How does a binder grip a surface where greasy aromatic rings lie among acidic and basic side chains? Rings favor nonpolar cover, while charges need water or a suitable partner. That is the problem posed by this site on a bacterial glutaredoxin family protein.

The target: MKSKVTIYSRHGCHLCDVMKDQVVQIQSDLQFTIEIIYIDKNIELEEKYGEQVPVIMIDGDIHDFFKLNETRFRKALTS

The starting binder, a nanobody (VHH): QVQLQESGGGLVQPGGSLRLSCAASGTLVRLANMGWYRQAPGKERELVASILKDGYLKYAESVEGRFTISRDNVKNTLYLQMNSLKPEDTAMYYCRDLDSGSWGQGTQVTVSS

Folding the sequences together gives this model.
């Protein structure tokens, strides 16, 4: 089974755009699915993630936020 | 039902040190993604430091080299050691469980000559 990578994002968020682009580029080398969830106007998601977006998860577990450490991310996906 | 209680704040002169503590219940600090945030008057709350369950550390650029996040798994407590304090470090400091989104009540740090 492929890993599922989830990014919690907000519209107009520069760091979110950078992380999405980075993850898409990594997907050219590694097999995983990407899900983007926007927290805009969702009270529960804003309360949980609004002060740490972008948040990247691997299979439902928080992996990184703000800026993605690519080496660490690749290692997590190849284990 | 994560509960977080900060302590250790206070008034200190520039160049001084403080250690903040965050006692946790309803979660195991060893297995959690944890962070320290701060909010200065008139500013948005910002991340100061984080420690993820695998031990990965992140620091705000403004505090790197001066602050150290750590945890004591026996006492189930998260720490922030703050050295070489500056007036701009004056803020309410909050402990956060990044998995649940829970916040502590905060502890005030005031750096003033």

Residues are numbered sequentially along each chain, not by an antibody scheme. All structures here are modeled, so every effect on binding is a prediction rather than a measurement.

At the outset, the binder's framework meets the target's loop residue E51 and its rings F65 and F66. The CDR2 loop lies along the target's D61–F65 strand and reaches R72, while CDR3 approaches the helix carrying E47, K48 and Y49. Each variant is compared with the working design, the best one so far.

## Positions 50 and 98

Does the binder bind the target better with S50→N + L98→Q? No, it is predicted to bind worse.

In CDR2, N50 rests against the target's F65, as serine did. In CDR3, Q98 gives up leucine's contact with that ring and hydrogen-bonds to the target's Q52. Trading nonpolar cover for a polar bond may be the cost, but the mutations come together, so neither can be blamed alone. The starting binder remains the working design.

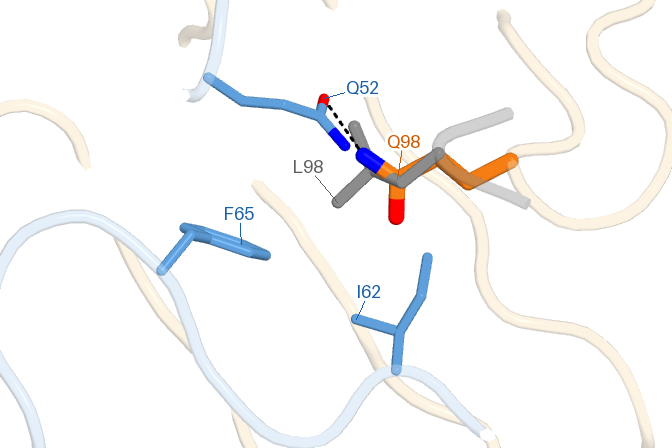
L98→Q near Q52, I62 and F65, with the old side chain gray, the new one orange and target residues blue. In every panel, a dashed line is a polar contact in that particular model; only those that persist from model to model count as bonds in the text.

## Position 101

Should G101→F be avoided? No, it boosts predicted binding.

This CDR3 glycine only grazes the target's K48, whereas phenylalanine lies against both K48 and Y49. The ring probably covers nonpolar surface on the lysine's carbon chain and the tyrosine that glycine leaves bare. Elsewhere, the binder's Y56 gains contact with the target's D64, and its D99 loses a backbone hydrogen bond to K48. F101 enters the working design.

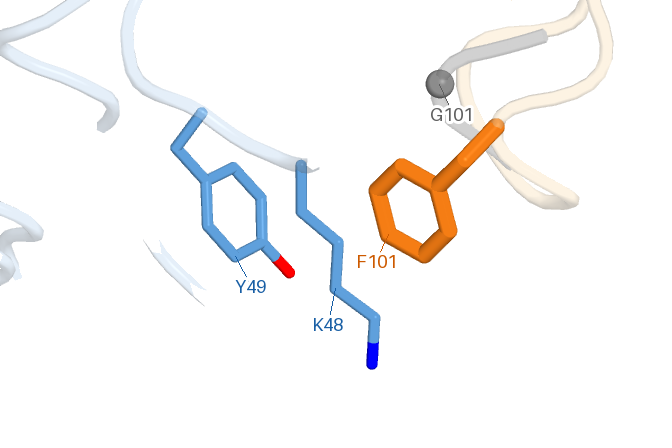
G101→F beside the target's K48 and Y49.

## Position 54

Would D54→S hurt how this binder sticks to the target? Yes, it's predicted to hurt.

D54, in CDR2, forms a salt bridge with the target's R72. Serine is shorter and uncharged, and hardly reaches the arginine, which suggests that the charge pairing is worth having. D54 stays.

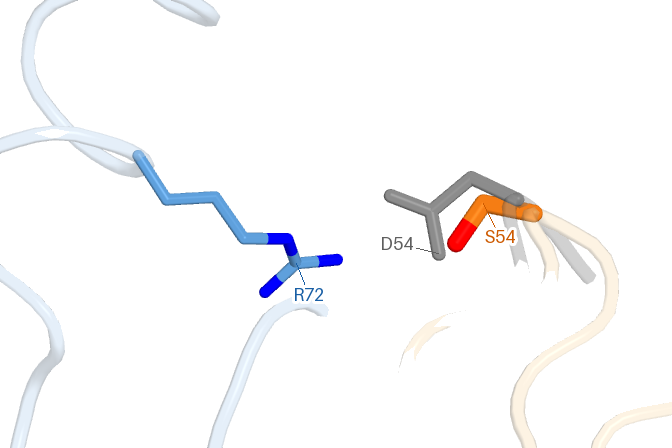
D54→S beside the target's R72.

## Positions 32 and 98

Judge the A32→D + L98→M variant: does binding to the target drop? No, in the model it climbs.

In the working design, L98 now only brushes the target's Q52, I62 and F65. Methionine, longer and more flexible, settles against F65, although the binder's Y56 loses its contact with D64. Position 32, in CDR1, makes no lasting contact with either side chain. M98 is the more obvious explanation, but the pair does not separate the effects. Both mutations are carried forward.

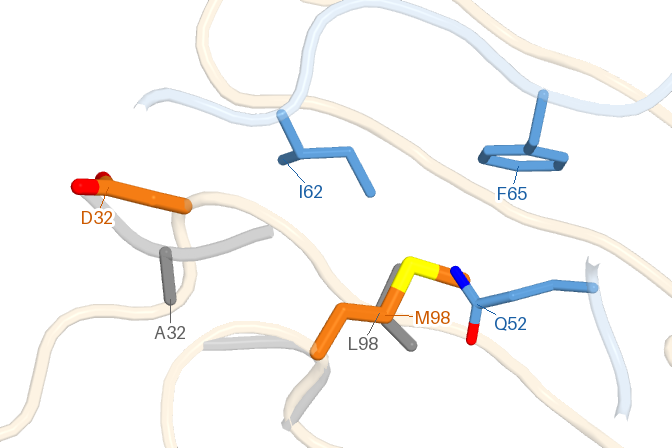
L98→M and A32→D, with the target's Q52, I62 and F65.

## Position 101

Any binding penalty from F101→Y? Yes, a large predicted penalty.

Tyrosine still lies against the target's K48 and Y49, and even adds a hydrogen bond to Y49. But the binder shifts, losing hydrogen bonds from its Y37 to the target's Q52 and from its R96 to the backbone of E47. Accommodating the hydroxyl may pull the rest of the interface out of position. F101 is kept.

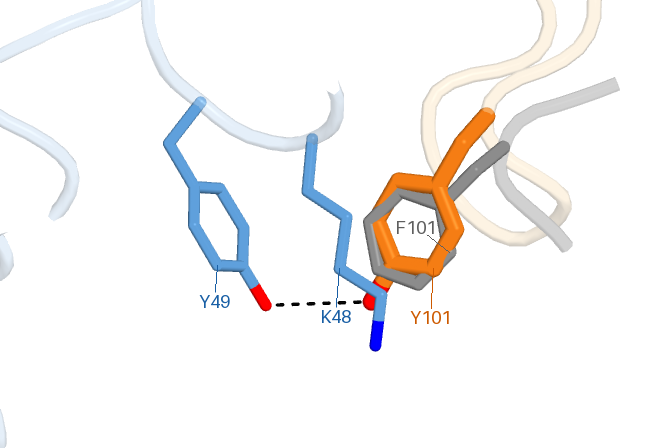
F101→Y against the target's K48 and Y49.

## Position 96

How would R96→D change the interaction with the target? It would be expected to weaken it greatly.

From CDR3, R96 hydrogen-bonds to the target's Q52 and to the backbone of E47 and K48. Aspartate is too short to replace it and cannot donate hydrogen bonds to backbone carbonyls. It scarcely meets Q52, and the binder's L52 also loses contact with the target's F65. R96 is retained.

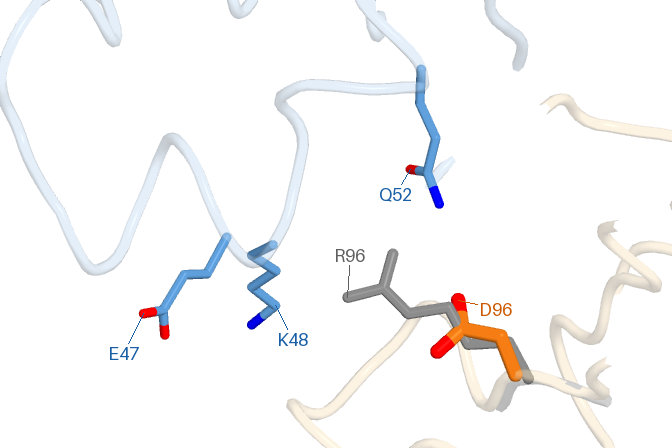
R96→D near the target's E47, K48 and Q52.

## Position 101

Does the binder bind the target better with F101→T? No, modeled binding is worse.

Threonine touches the target's E47 and K48 but no longer rests on Y49. The binder's D99 picks up contacts with Y49 and I62, and its K53 forms a salt bridge with D61, while R96 loses its bond to the E47 backbone. These gains apparently cannot replace a broad ring. The working design is unchanged.

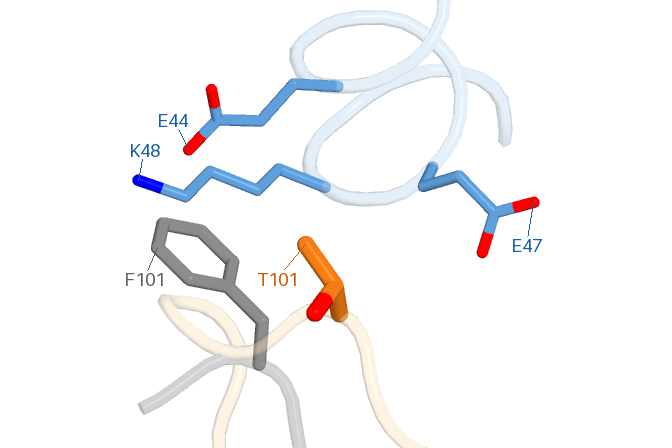
F101→T with the target's E44, E47 and K48, the old binder superimposed on the new pose.

## Position 101

Should F101→E be avoided? Yes, predicted binding drops sharply.

Glutamate keeps contact with the target's K48 and forms a salt bridge with it, but abandons Y49. An exposed charge pair competes with water, so it probably repays little of the lost aromatic packing. Phenylalanine stays.

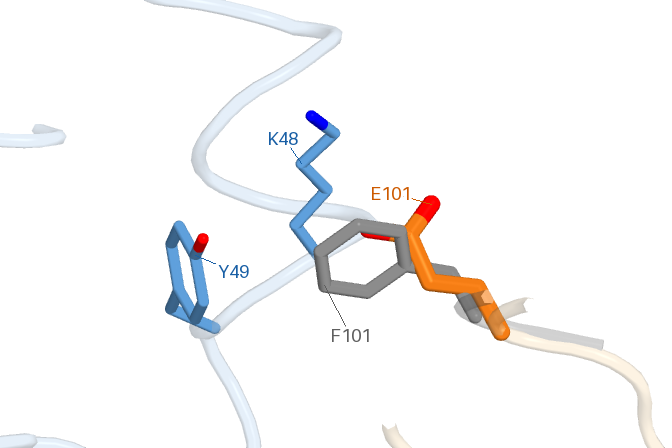
F101→E beside the target's K48 and Y49.

## Positions 52 and 101

Would L52→K + F101→L hurt how this binder sticks to the target? Yes, it's predicted to hurt badly.

In the working design, CDR2's L52 lies against the target's F65, and F101 against K48 and Y49. The variant cannot be placed reliably on the target, so there are no new contacts to interpret. A charge beside F65 and a smaller side chain at 101 are both plausible liabilities, but their shares are unknown. Neither is adopted.

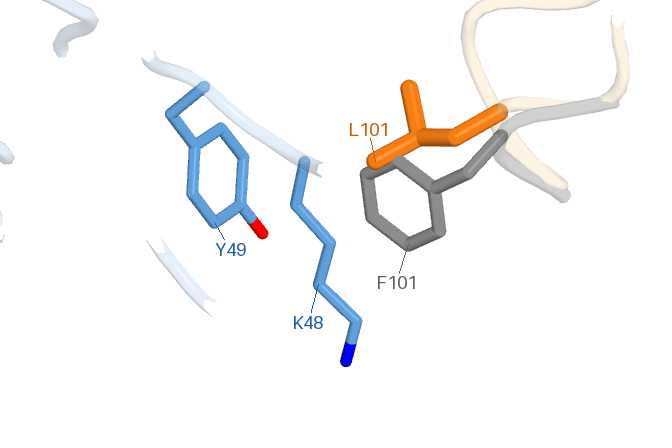
F101→L near the target's K48 and Y49, the variant superimposed on the earlier design's pose.

## Position 101

Judge the F101→M variant: does binding to the target drop? Yes, it drops in the prediction.

Methionine touches the same target residues, K48 and Y49, so the contacts alone do not explain the loss. A flexible chain may cover them less snugly than a flat, rigid ring. F101 remains.

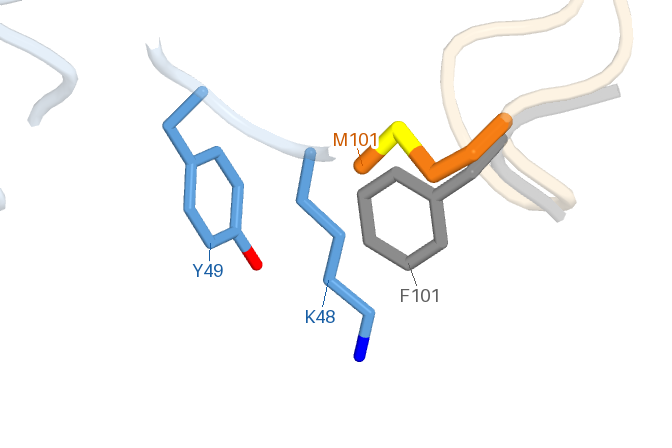
F101→M against the target's K48 and Y49.

## Position 96

Any binding penalty from R96→Y? Yes, the model gives a penalty.

Tyrosine preserves a hydrogen bond to the backbone of the target's K48, but loses the one to E47 and rests against Q52 instead of bonding to it. The pose shifts, and the binder's L52 comes away from F65. As with aspartate, the likely shortfall is arginine's ability to reach far and donate hydrogen bonds in several directions. R96 stays.

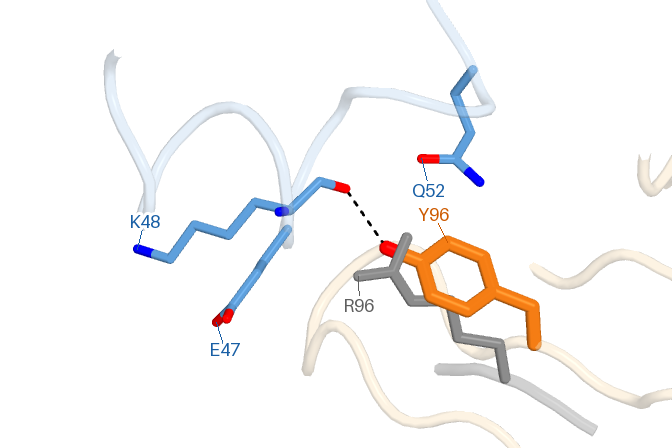
R96→Y near the target's E47, K48 and Q52.

## Position 53

How would K53→N change the interaction with the target? It would weaken it, according to the model.

In the working design, this CDR2 lysine makes only glancing contact with the target's D61. With asparagine the binder adopts a different pose, in which N53 touches the target's E35 and I36 and hydrogen-bonds to the I36 backbone. A positive charge near D61 may help orient the binder, though such a move makes a local explanation uncertain. K53 is kept.

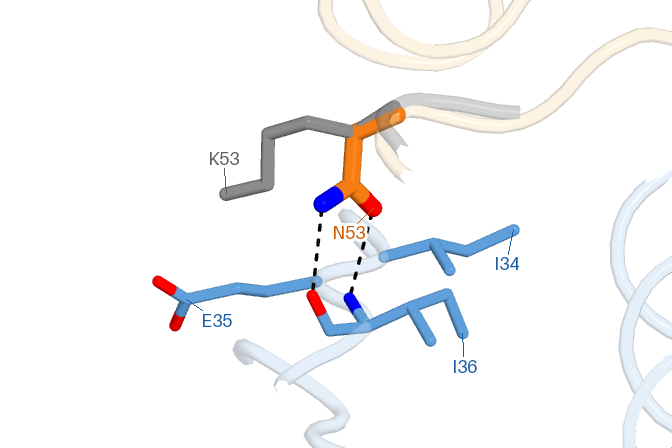
K53→N with the target's I34, E35 and I36, the old binder superimposed on the new pose.

## Position 98

Does the binder bind the target better with M98→V? No, the prediction is worse.

Short, branched valine touches the target's I62 instead of F65. The binder's Y56 gains a hydrogen bond to N69, but its K58 loses packing against F65, and its Y37 and R96 lose their bonds to Q52 and the E47 backbone, respectively. Methionine's reach seems to suit this gap better, and M98 stays.

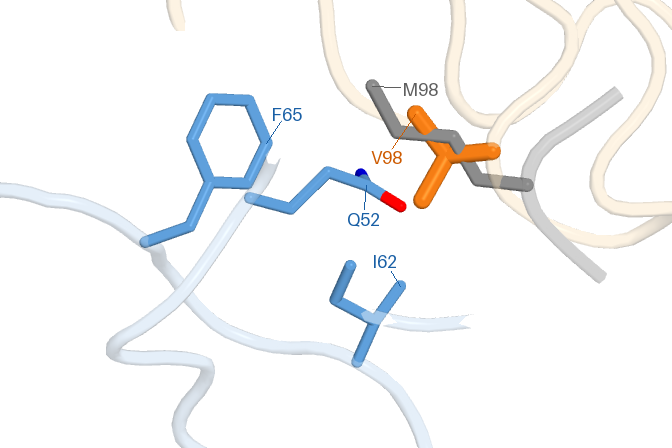
M98→V among the target's Q52, I62 and F65.

## Position 58

Should K58→W be avoided? No, it is predicted to boost binding.

K58, in CDR2, forms a salt bridge with the target's D64, hydrogen-bonds to the backbone of F65 and K67, and rests on F65. Tryptophan surrenders those polar bonds and spreads across both F65 and F66. The binder's K53 also pairs with D61, while its S50 leaves F65. Covering the neighboring rings with a broad indole probably outweighs the lost bonds. W58 joins the working design.

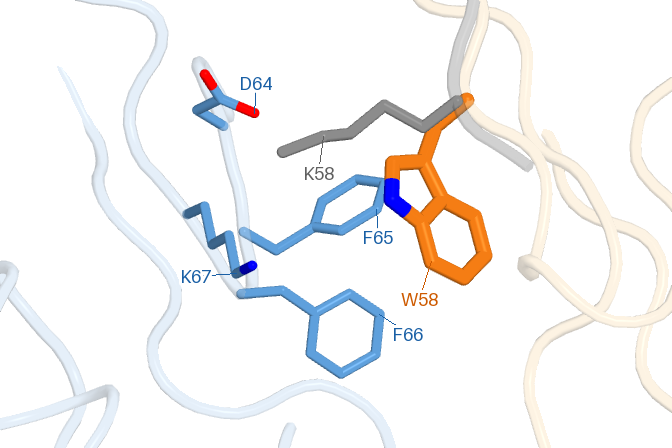
K58→W beside the target's D64, F65, F66 and K67.

## Position 101

Would F101→W hurt how this binder sticks to the target? Yes, it's expected to hurt.

Tryptophan still lies against the target's K48 and Y49, but the binder's framework residue R45 loses its packing against E51. The larger ring may be harder to fit without disturbing nearby contacts. F101 is retained.

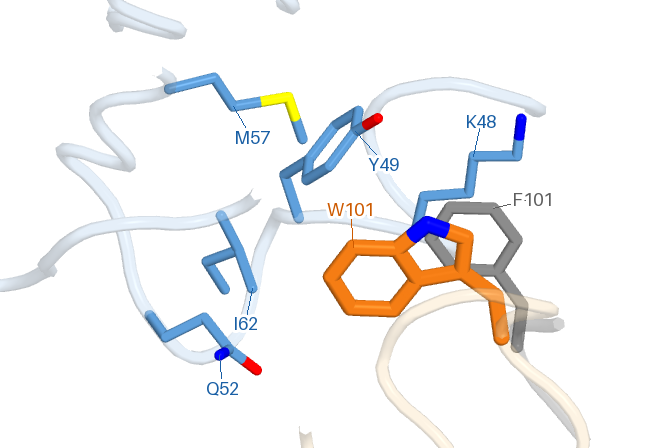
F101→W with the target's K48, Y49, Q52, M57 and I62.

## Position 52

Judge the L52→G variant: does binding to the target drop? Yes, predicted binding drops steeply.

Glycine removes the side chain that rests on the target's F65, and the model finds no dependable pose. Lost nonpolar cover, a floppier CDR2, or both could be responsible. This mutation stands alone, so it points to L52 more firmly than the earlier pairing does. L52 stays.

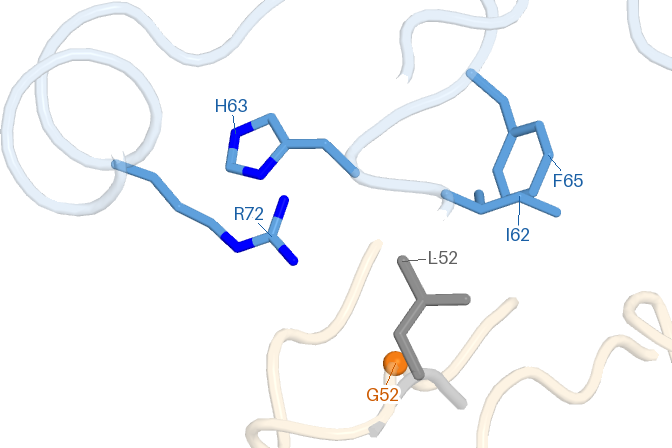
L52→G near the target's I62, H63, F65 and R72.

## Position 56

Any binding penalty from Y56→D? Yes, a heavy one is predicted.

Y56, in CDR2, lies against the target's R72, and an aromatic face is a good partner for arginine's flat, charged tip. Aspartate might seem a natural match too, yet it leaves the binder's placement uncertain. Losing the ring and adding an acid near the target's D64 and the binder's own D54 may both contribute. Y56 is kept.

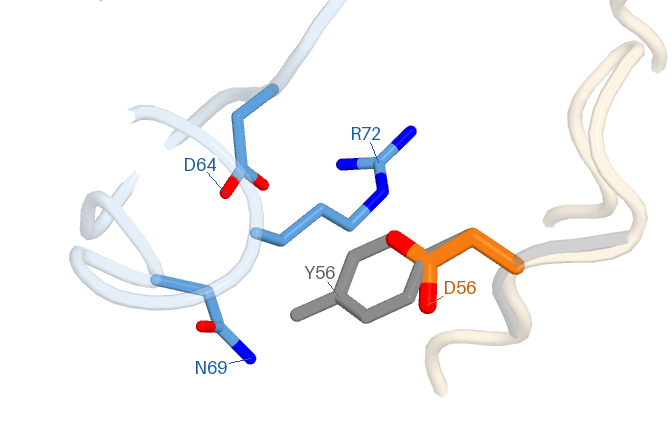
Y56→D near the target's D64, N69 and R72, the variant superimposed on the earlier design's pose.

## What this target wants

The best design overall carries A32→D + K58→W + L98→M + G101→F. It is predicted to bind far better than the start, with a confidently modeled interface.

Its sequence: QVQLQESGGGLVQPGGSLRLSCAASGTLVRLDNMGWYRQAPGKERELVASILKDGYLWYAESVEGRFTISRDNVKNTLYLQMNSLKPEDTAMYYCRDMDSFSWGQGTQVTVSS

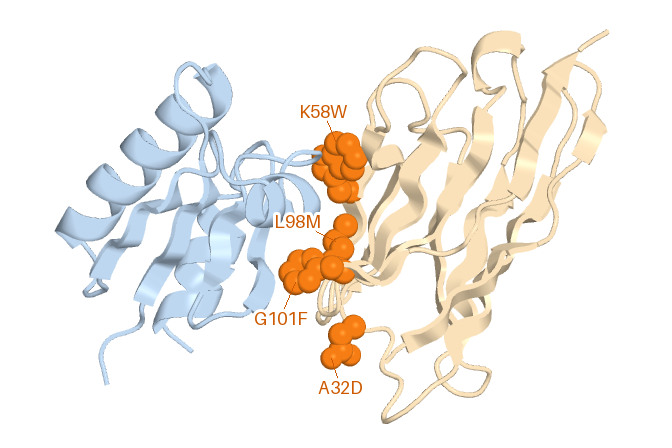
The final complex, with the target pale blue, the binder pale orange and side chains that differ from the start as orange spheres.

The predictions favor nonpolar cover for the target's F65 and F66, supplied by the binder's L47, L52 and W58. Methionine is preferred to valine at binder position 98, although it makes no steady contact in the final model, and the contribution of D32 is unresolved. Over the target's K48 and Y49, they favor phenylalanine at 101: each single replacement, whether smaller, larger, more flexible or more polar, fares worse.

Around these patches, the predictions favor R96 to bond with the backbone of the target's E47 and K48, an acid at 54 and a ring at 56 for the target's R72, and lysine at 53 near its D61. The binder's framework completes the interface, with Y37 bonding to Q52 and R45 and W103 meeting E51, though these positions are untested.

The models argue against stripping the side chain from 52, placing acids at 56, 96 or 101, and giving up aromatic packing merely to gain a salt bridge.